User: The target is a DUF768 domain-containing protein from Aquisalinus.

Target sequence: MSERASNFLADWIGKHVHQVPEGEREQKAEQLTEQCLEDARAQGIHADELNNATQTGLHHYILAELGGIELPPH

Starting minibinder sequence: SYNMRLTVFQLIPDLWYVKIEVGIKEKYVDELADYAYERYGVFRNKPGIPEELEPDIERLRFYLPRKSIEDAIEKAYELGDVVENFLEIIESR

Predicted complex (target, then binder):
């Protein structure tokens, strides 16, 4: 497991991935996955390293994050 | 409370994550991690690289695995309260 790829991904997700309505998620996940791969490539991080940095692959992980439920203040 | 967000998301069946995002100055990051560990036994996972909100402020992210949405929500609020109490402590300094 590449520590560099994992750190890049965690930072990238935090900056670019925000919850969206269910009907928008699949298209948004495709756009974000491609952008993430491009940004990673610019830093010398290969697509295989990014996919291996997740349990499920990059696209599925981004899709899961897009569907997160923000909890109201308690 | 001020820059804190609590999110739960499902990665696969039986694997939920609590995601906590909080804006905090870099100098308090280790202290917050220690405070949370002492109160909840939460291991300090590698937070995401902080988002730059201001030159001396960082946003921490905690990812905590849980088995169900109900457990994830409960834990999210518990950890959120710990973080909020910590923020009140440093604001009183």
């Amino acid at each position: 497991m590449s520590e560099r790829a994992s750190n890049f991904l965690a930072d990238w997700i935090g900056k670019h991935v925000h919850q969206v309505p269910e009907g928008e998620r699949e298209q948004k996940a495709e756009q974000l996955t491609e952008q993430c791969l491009e940004d990673a490539r610019a830093q010398g991080i290969h697509a295989d390293e990014l996919n291996n940095a997740t349990q499920t692959g990059l696209h599925h992980y981004i899709l899961a994050e897009l569907g997160g439920i923000e909890l109201p203040p308690h | 409370s001020y820059n804190m967000r609590l999110t739960v998301f499902q990665l696969i069946p039986d694997l939920w994550y609590v995601k906590i995002e909080v804006g905090i100055k870099e100098k308090y990051v280790d202290e917050l991690a220690d405070y949370a560990y002492e109160r909840y036994g939460v291991f300090r996972n590698k937070p995401g690289i902080p988002e730059e909100l201001e030159p001396d402020i960082e946003r921490l992210r905690f990812y905590l695995p849980r088995k169900s949405i109900e457990d994830a929500i409960e834990k999210a609020y518990e950890l959120g309260d710990v973080v909020e109490n910590f923020l009140e402590i440093i604001e009183s300094r």

All structures and binding outcomes here are computed, not measured.

How do the binder changes Q10F and I73F fare in the first trial?

Advisor: The calculation strongly disfavors them. In strand 1, position 10 only grazes target A64 with either side chain. In helix 2, F73 keeps isoleucine's contact with target L71 and adds target I69, while binder Y63 loses its hydrogen bond to target E65. These small differences hardly explain the size of the setback.

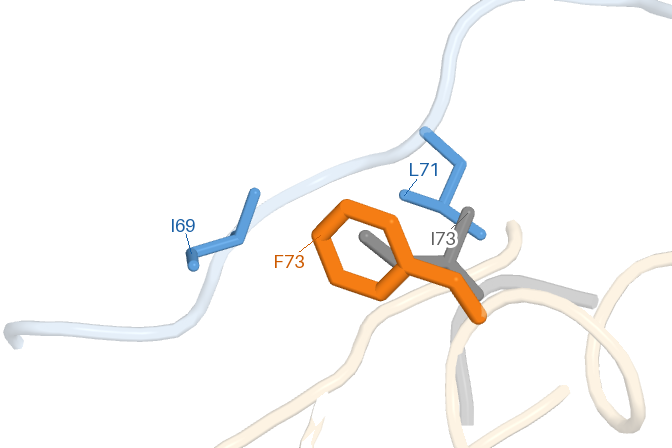
I73F beside target I69 and L71, with the old side chain gray, the new one orange and target residues blue. Dashes in these pictures mark polar contacts in a single prediction; the text counts only contacts that most of the models share.

User: What about L11F and Y77Q?

Advisor: This pair is also heavily disfavored. In strand 1, F11 retains leucine's packing against target Q55, T56 and Y61 and adds a backbone hydrogen bond to H60. In helix 2, Y77 lies against target L71 and H74 and hydrogen-bonds to the P72 backbone, whereas Q77 makes only a backbone hydrogen bond with H74. Losing the ring's broad surface may be costly.

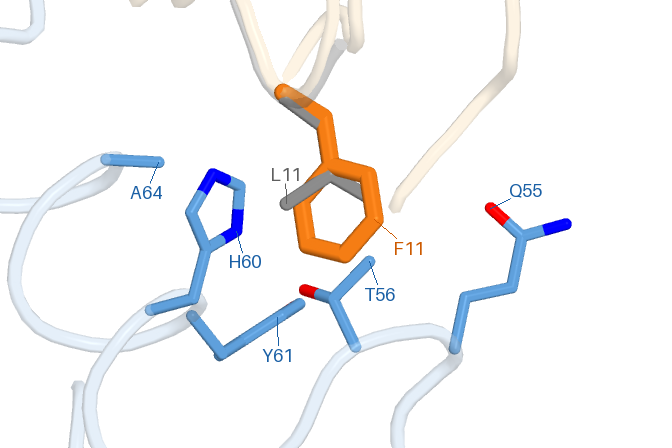
L11F with target Q55, T56, H60, Y61 and A64.

User: And K19S with R61S?

Advisor: They are disfavored by a wide margin. Binder K19, in strand 2, forms a salt bridge with target E65, and binder R61, in strand 3, rests on target G14. Neither serine holds a contact, probably for lack of reach. Binder Y17 also loses its hydrogen bond to target Q55.

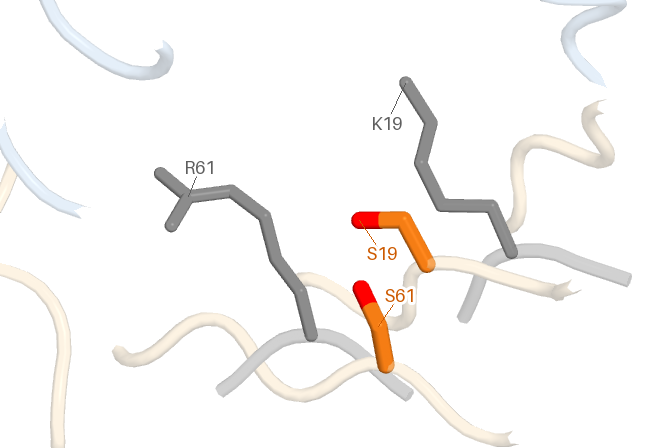
R61S and K19S, with the old binder overlaid on the new pose and no target residue near enough to draw.

User: How do L6I and F9M do, both in strand 1?

Advisor: The calculation disfavors them. I6 keeps the packing and backbone pairing with target L71, and M9 still meets target Y61, A64 and E65. Binder Y63 loses its bond to E65, but the contacts give no clear cause.

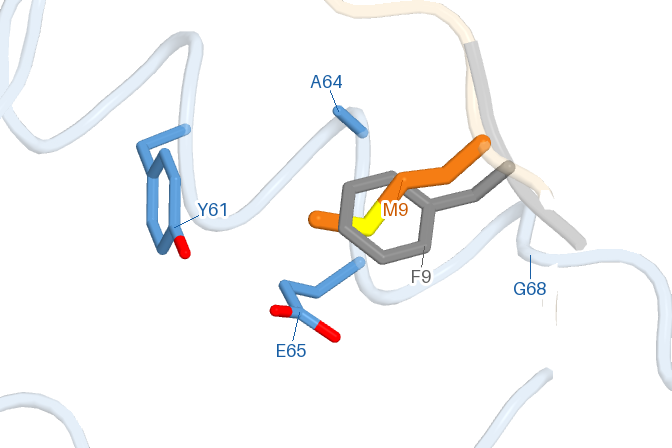
F9M with target Y61, A64, E65 and G68.

User: What happens with L11Q, E74K and E88R?

Advisor: The trio is strongly disfavored. Q11 keeps target T56 and Y61 and gains a backbone hydrogen bond to H60, but lets go of Q55. A polar amide may suit this patch less than leucine. The two charge reversals in helix 2 have no stable target contact before or after, though they could still contribute.

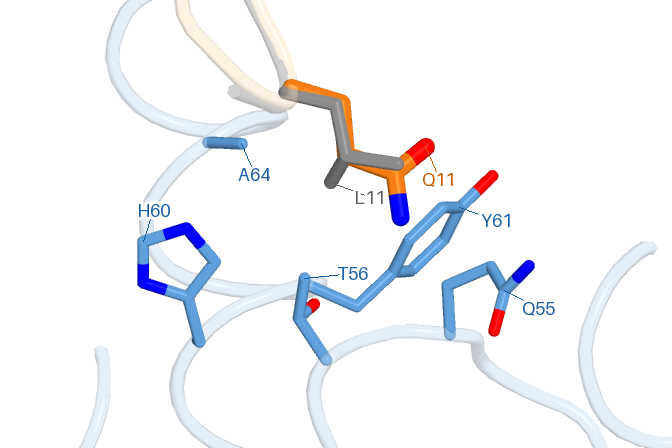
L11Q with target Q55, T56, H60, Y61 and A64.

User: And E51L, R61Q and A76D?

Advisor: These are sharply disfavored, and no reliable binding arrangement is predicted. In the starting design, loop residue E51 brushes target G14 and K15, R61 rests on G14, and A76 in helix 2 grazes target L71. A charge beside that leucine could be unwelcome, but the new contacts cannot be judged.

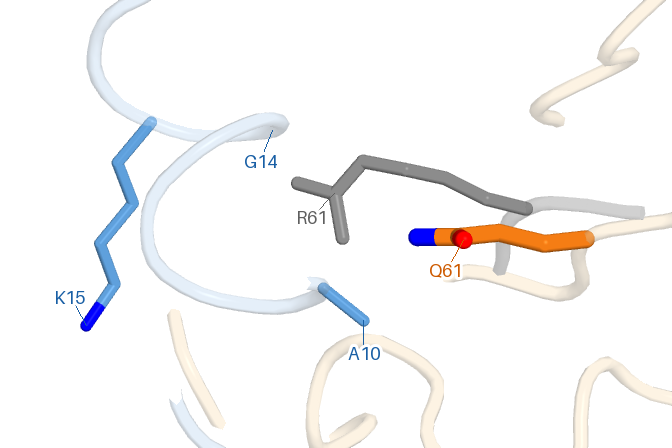
R61Q overlaid on the earlier design's pose, with target A10, G14 and K15.

User: What about F9L, P50L and E51D?

Advisor: The set is disfavored. L9 touches only target E65, giving up Y61 and A64, which suggests leucine covers this helix surface less well than the ring. In the loop, L50 gains a faint contact with target D11, while D51 loses glutamate's light touch on G14 and K15.

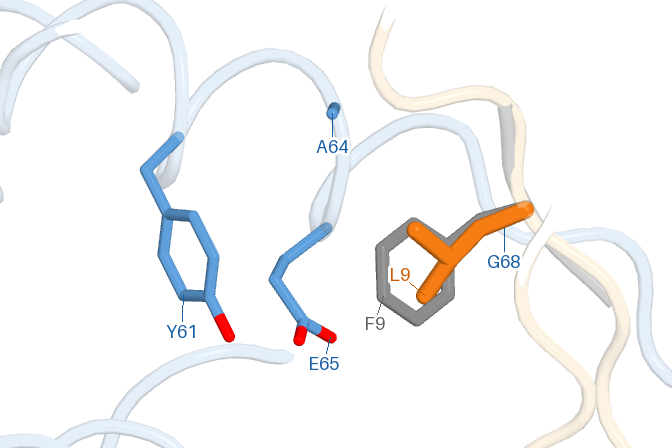
F9L with target Y61, A64, E65 and G68.

User: And F9L with I12V and K19L?

Advisor: The calculation strongly disfavors this combination. L9 again keeps only target E65. In strand 1, I12 grazes target T56 and H60, and V12 only T56. Uncharged L19 cannot form the salt bridge to E65; binder R61 makes one instead, apparently without compensating.

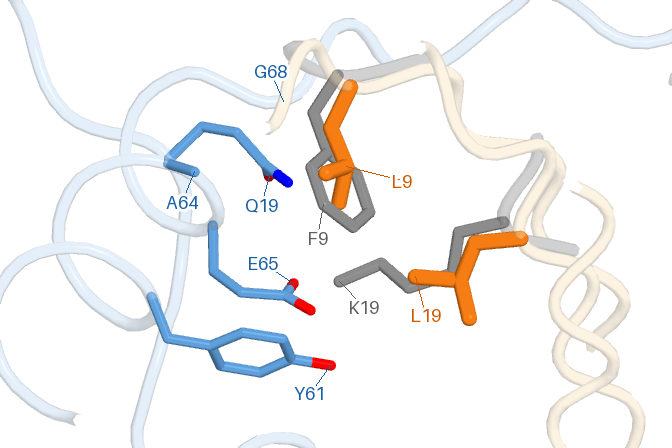
F9L and K19L with target Q19, Y61, A64, E65 and G68.

User: How do L6F, Q10R and L15W fare?

Advisor: They are heavily disfavored, with no dependable placement on the target. Originally, L6 pairs with target L71, Q10 skims A64, and L15 in strand 2 skims Q55. All three replacements are larger, so crowding is possible, but unconfirmed.

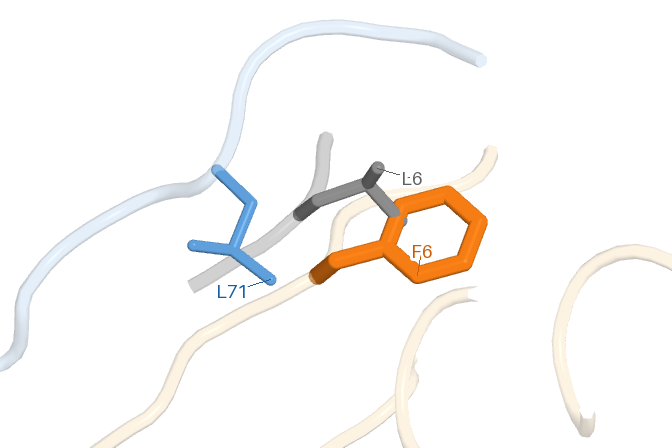
L6F beside target L71.

User: What about L6M and I69K?

Advisor: The calculation favors them, and both carry forward into the current lead. M6 preserves the packing and backbone pairing with target L71. Binder position 69, in helix 2, goes from grazing target I69 to packing against it, plausibly through lysine's long hydrocarbon stem. Binder K46, I49 and R61 gain contacts with target N7, F8 and A10, respectively. Binder V8 loses target L71, and binder Y63 loses its bond to E65, so that bond seems dispensable. Neither change can be credited alone.

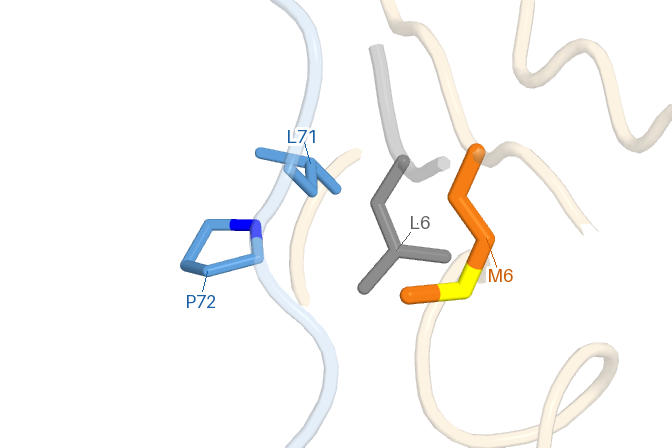
L6M with target L71 and P72.

User: On the current lead, what do I12L and N45Q do?

Advisor: The calculation is essentially neutral, so neither is kept. L12 settles against target T56, which isoleucine only grazes. In the loop, N45 brushes target N7 and A10, while the longer Q45 hydrogen-bonds to S6 and N7 and packs against A10. Extra contacts need not improve predicted binding.

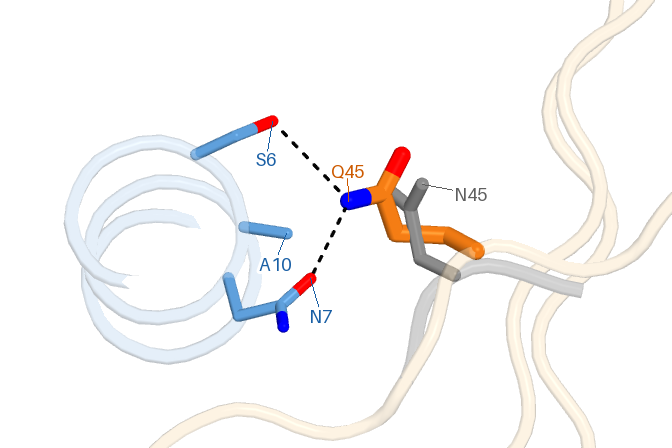
N45Q with target S6, N7 and A10.

User: And I49Q with A76S?

Advisor: They are neither favored nor disfavored, and the current lead stays. Loop residue I49 packs against target F8 and Q43, whereas Q49 merely skims D11 and K15. S76 grazes target L71 as alanine does. The loop's hydrophobic contact appears expendable.

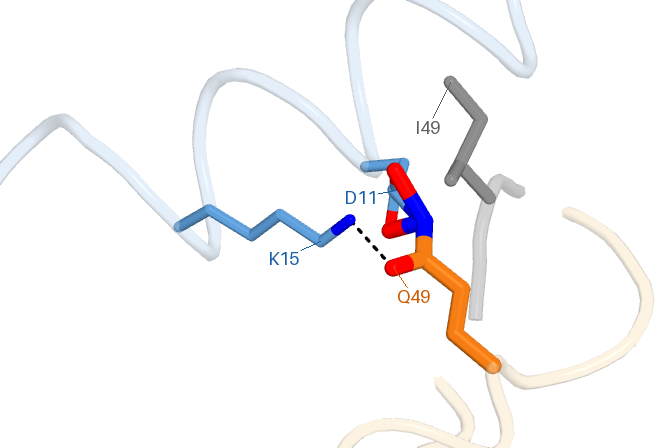
I49Q with target D11 and K15, the old binder overlaid on the new pose.

User: What about I49V and E51L?

Advisor: The result is about level, so these are not adopted. V49 loses target F8 and Q43, and L51 loses glutamate's contact with K15. Binder K46 also gives up its salt bridge to target E3 and its backbone bond to N7. This loop seems to contribute little through those contacts.

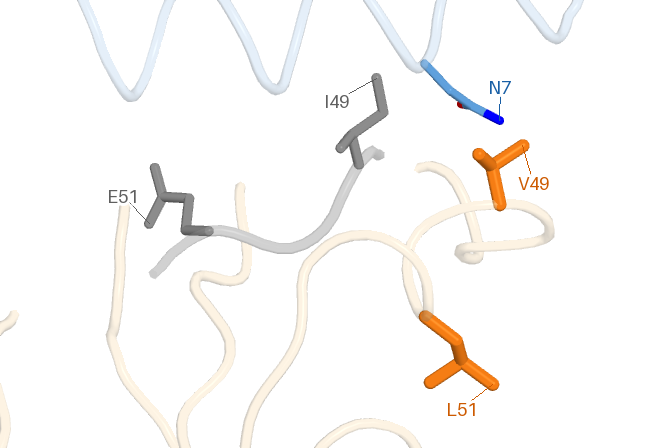
I49V and E51L with target N7, the old binder overlaid on the new pose.

User: How do R5H, K19H and K46P do?

Advisor: They are disfavored by a large margin. In strand 1, R5 hydrogen-bonds to target Q19 and forms a salt bridge with E70; H5 keeps only packing and a hydrogen bond with E70. H19 scarcely reaches target E65. In the loop, P46 rests on target N7 but loses the E3 salt bridge. Shorter and mostly uncharged, histidine probably serves the glutamates poorly.

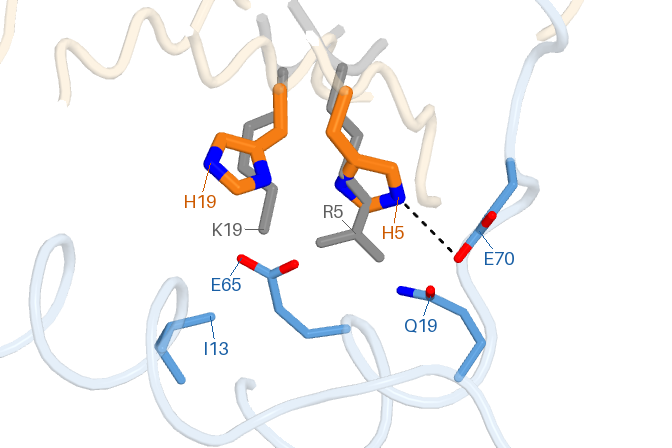
R5H and K19H with target I13, Q19, E65 and E70.

User: And F9M with R61L?

Advisor: The calculation strongly disfavors the pair. M9 keeps target Y61, A64 and E65. In the current lead, binder R61 packs against target A10 and forms a salt bridge with D11; L61 does neither. Binder L11 also loses target Q55 and Y61, so the cost may be spread across the interface.

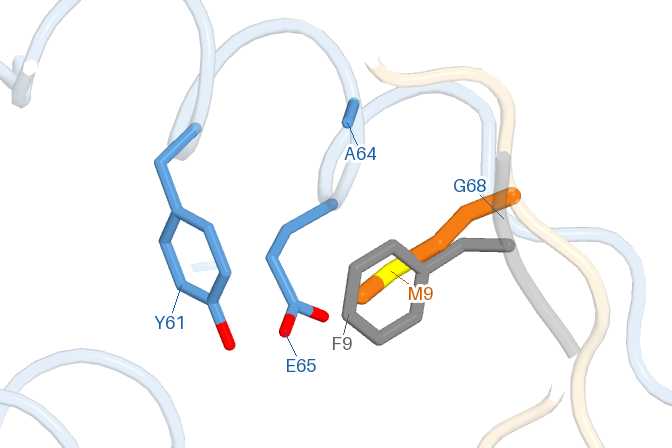
F9M with target Y61, A64, E65 and G68.

User: What happens with F9P, E51K and I73L?

Advisor: These are heavily disfavored. The binder shifts on the target, P9 loses target Y61, and K51 loses target K15, although L73 adds target I69 to its L71 contact. Binder R5 loses its Q19 bond and E70 packing. Proline lacks a backbone NH and may distort strand 1.

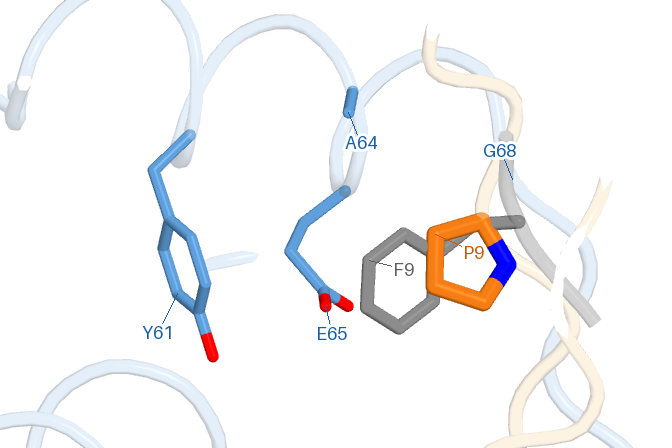
F9P with target Y61, A64, E65 and G68.

User: What about I12L, K46G and Y63K?

Advisor: This set is favored, and all three join the current lead. L12 packs against target T56. G46 surrenders the E3 salt bridge and only brushes N7, while neighboring binder P47 now rests on N7, perhaps helped by glycine's flexibility. In strand 3, K63 hydrogen-bonds to target Y61, which tyrosine only grazes. Binder L11 gains target H60, and binder R59 takes over the D11 salt bridge from R61. The changes share the credit; I12L with N45Q brings no gain.

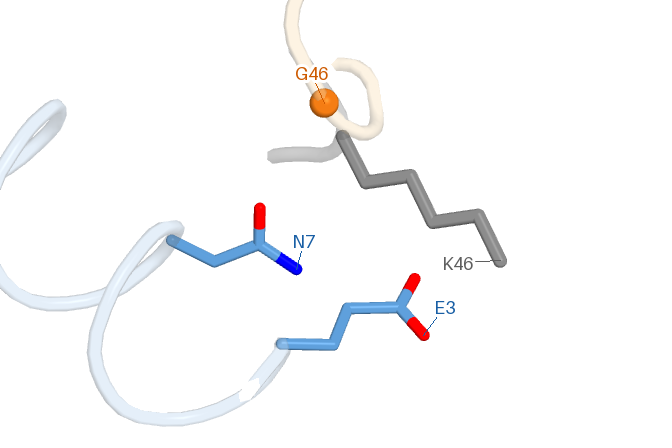
K46G with target E3 and N7.

User: And A36V, N45Q and R59V?

Advisor: The calculation strongly disfavors them. Position 36, in helix 1, has no lasting target contact either way, and Q45 loses asparagine's light touch on target A10. In strand 3, V59 drops the salt bridge with target D11, a plausible cost. Binder R61 and K63 also lose target A10 and Y61, respectively.

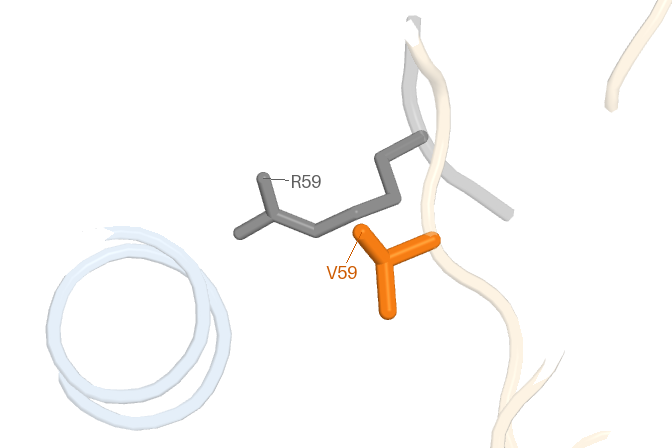
R59V, with the old binder overlaid on the new pose and no target residue near enough to draw.

User: Which design is best overall?

Advisor: The one carrying L6M, I12L, K46G, Y63K and I69K. It is favored over the start, and its interface is predicted with confidence.

Final sequence: SYNMRMTVFQLLPDLWYVKIEVGIKEKYVDELADYAYERYGVFRNGPGIPEELEPDIERLRFKLPRKSKEDAIEKAYELGDVVENFLEIIESR

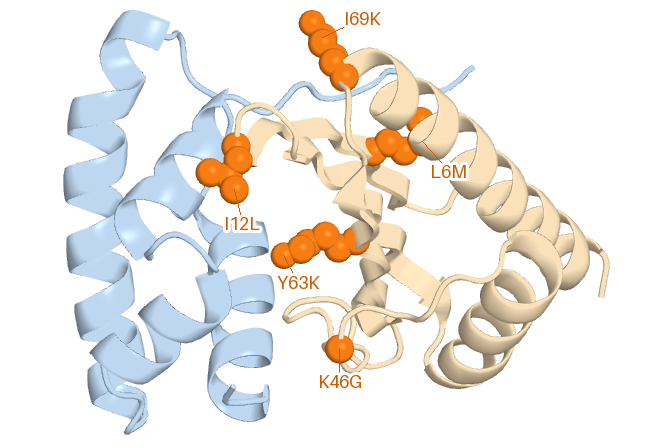
The whole final complex, with the target pale blue, the binder pale orange and side chains that differ from the start as orange spheres.

User: What does this target want from a binder?

Advisor: The predictions favor a strand whose backbone pairs with target I69 and L71, here through binder V8 and M6, with binder I73 and aromatic Y77 covering L71. Along that strand, they favor phenylalanine at 9 against target Y61, A64 and E65, and leucine at 11 against Q55, T56, H60 and Y61, with binder Y17 hydrogen-bonding to Q55.

Around this core, they favor long, positive side chains: binder R5 for target E70, K19 for E65, and an arginine in strand 3 for D11. Binder R61 and K63 also reach target A10 and Y61. Loop positions 45, 46, 49 and 51 look more tolerant.

The calculations argue against replacing binder F9, L11, K19 or R61, putting proline in strand 1, or dropping the charges facing target E70, E65 and D11. Because every trial combines changes, these preferences for individual positions remain inferences.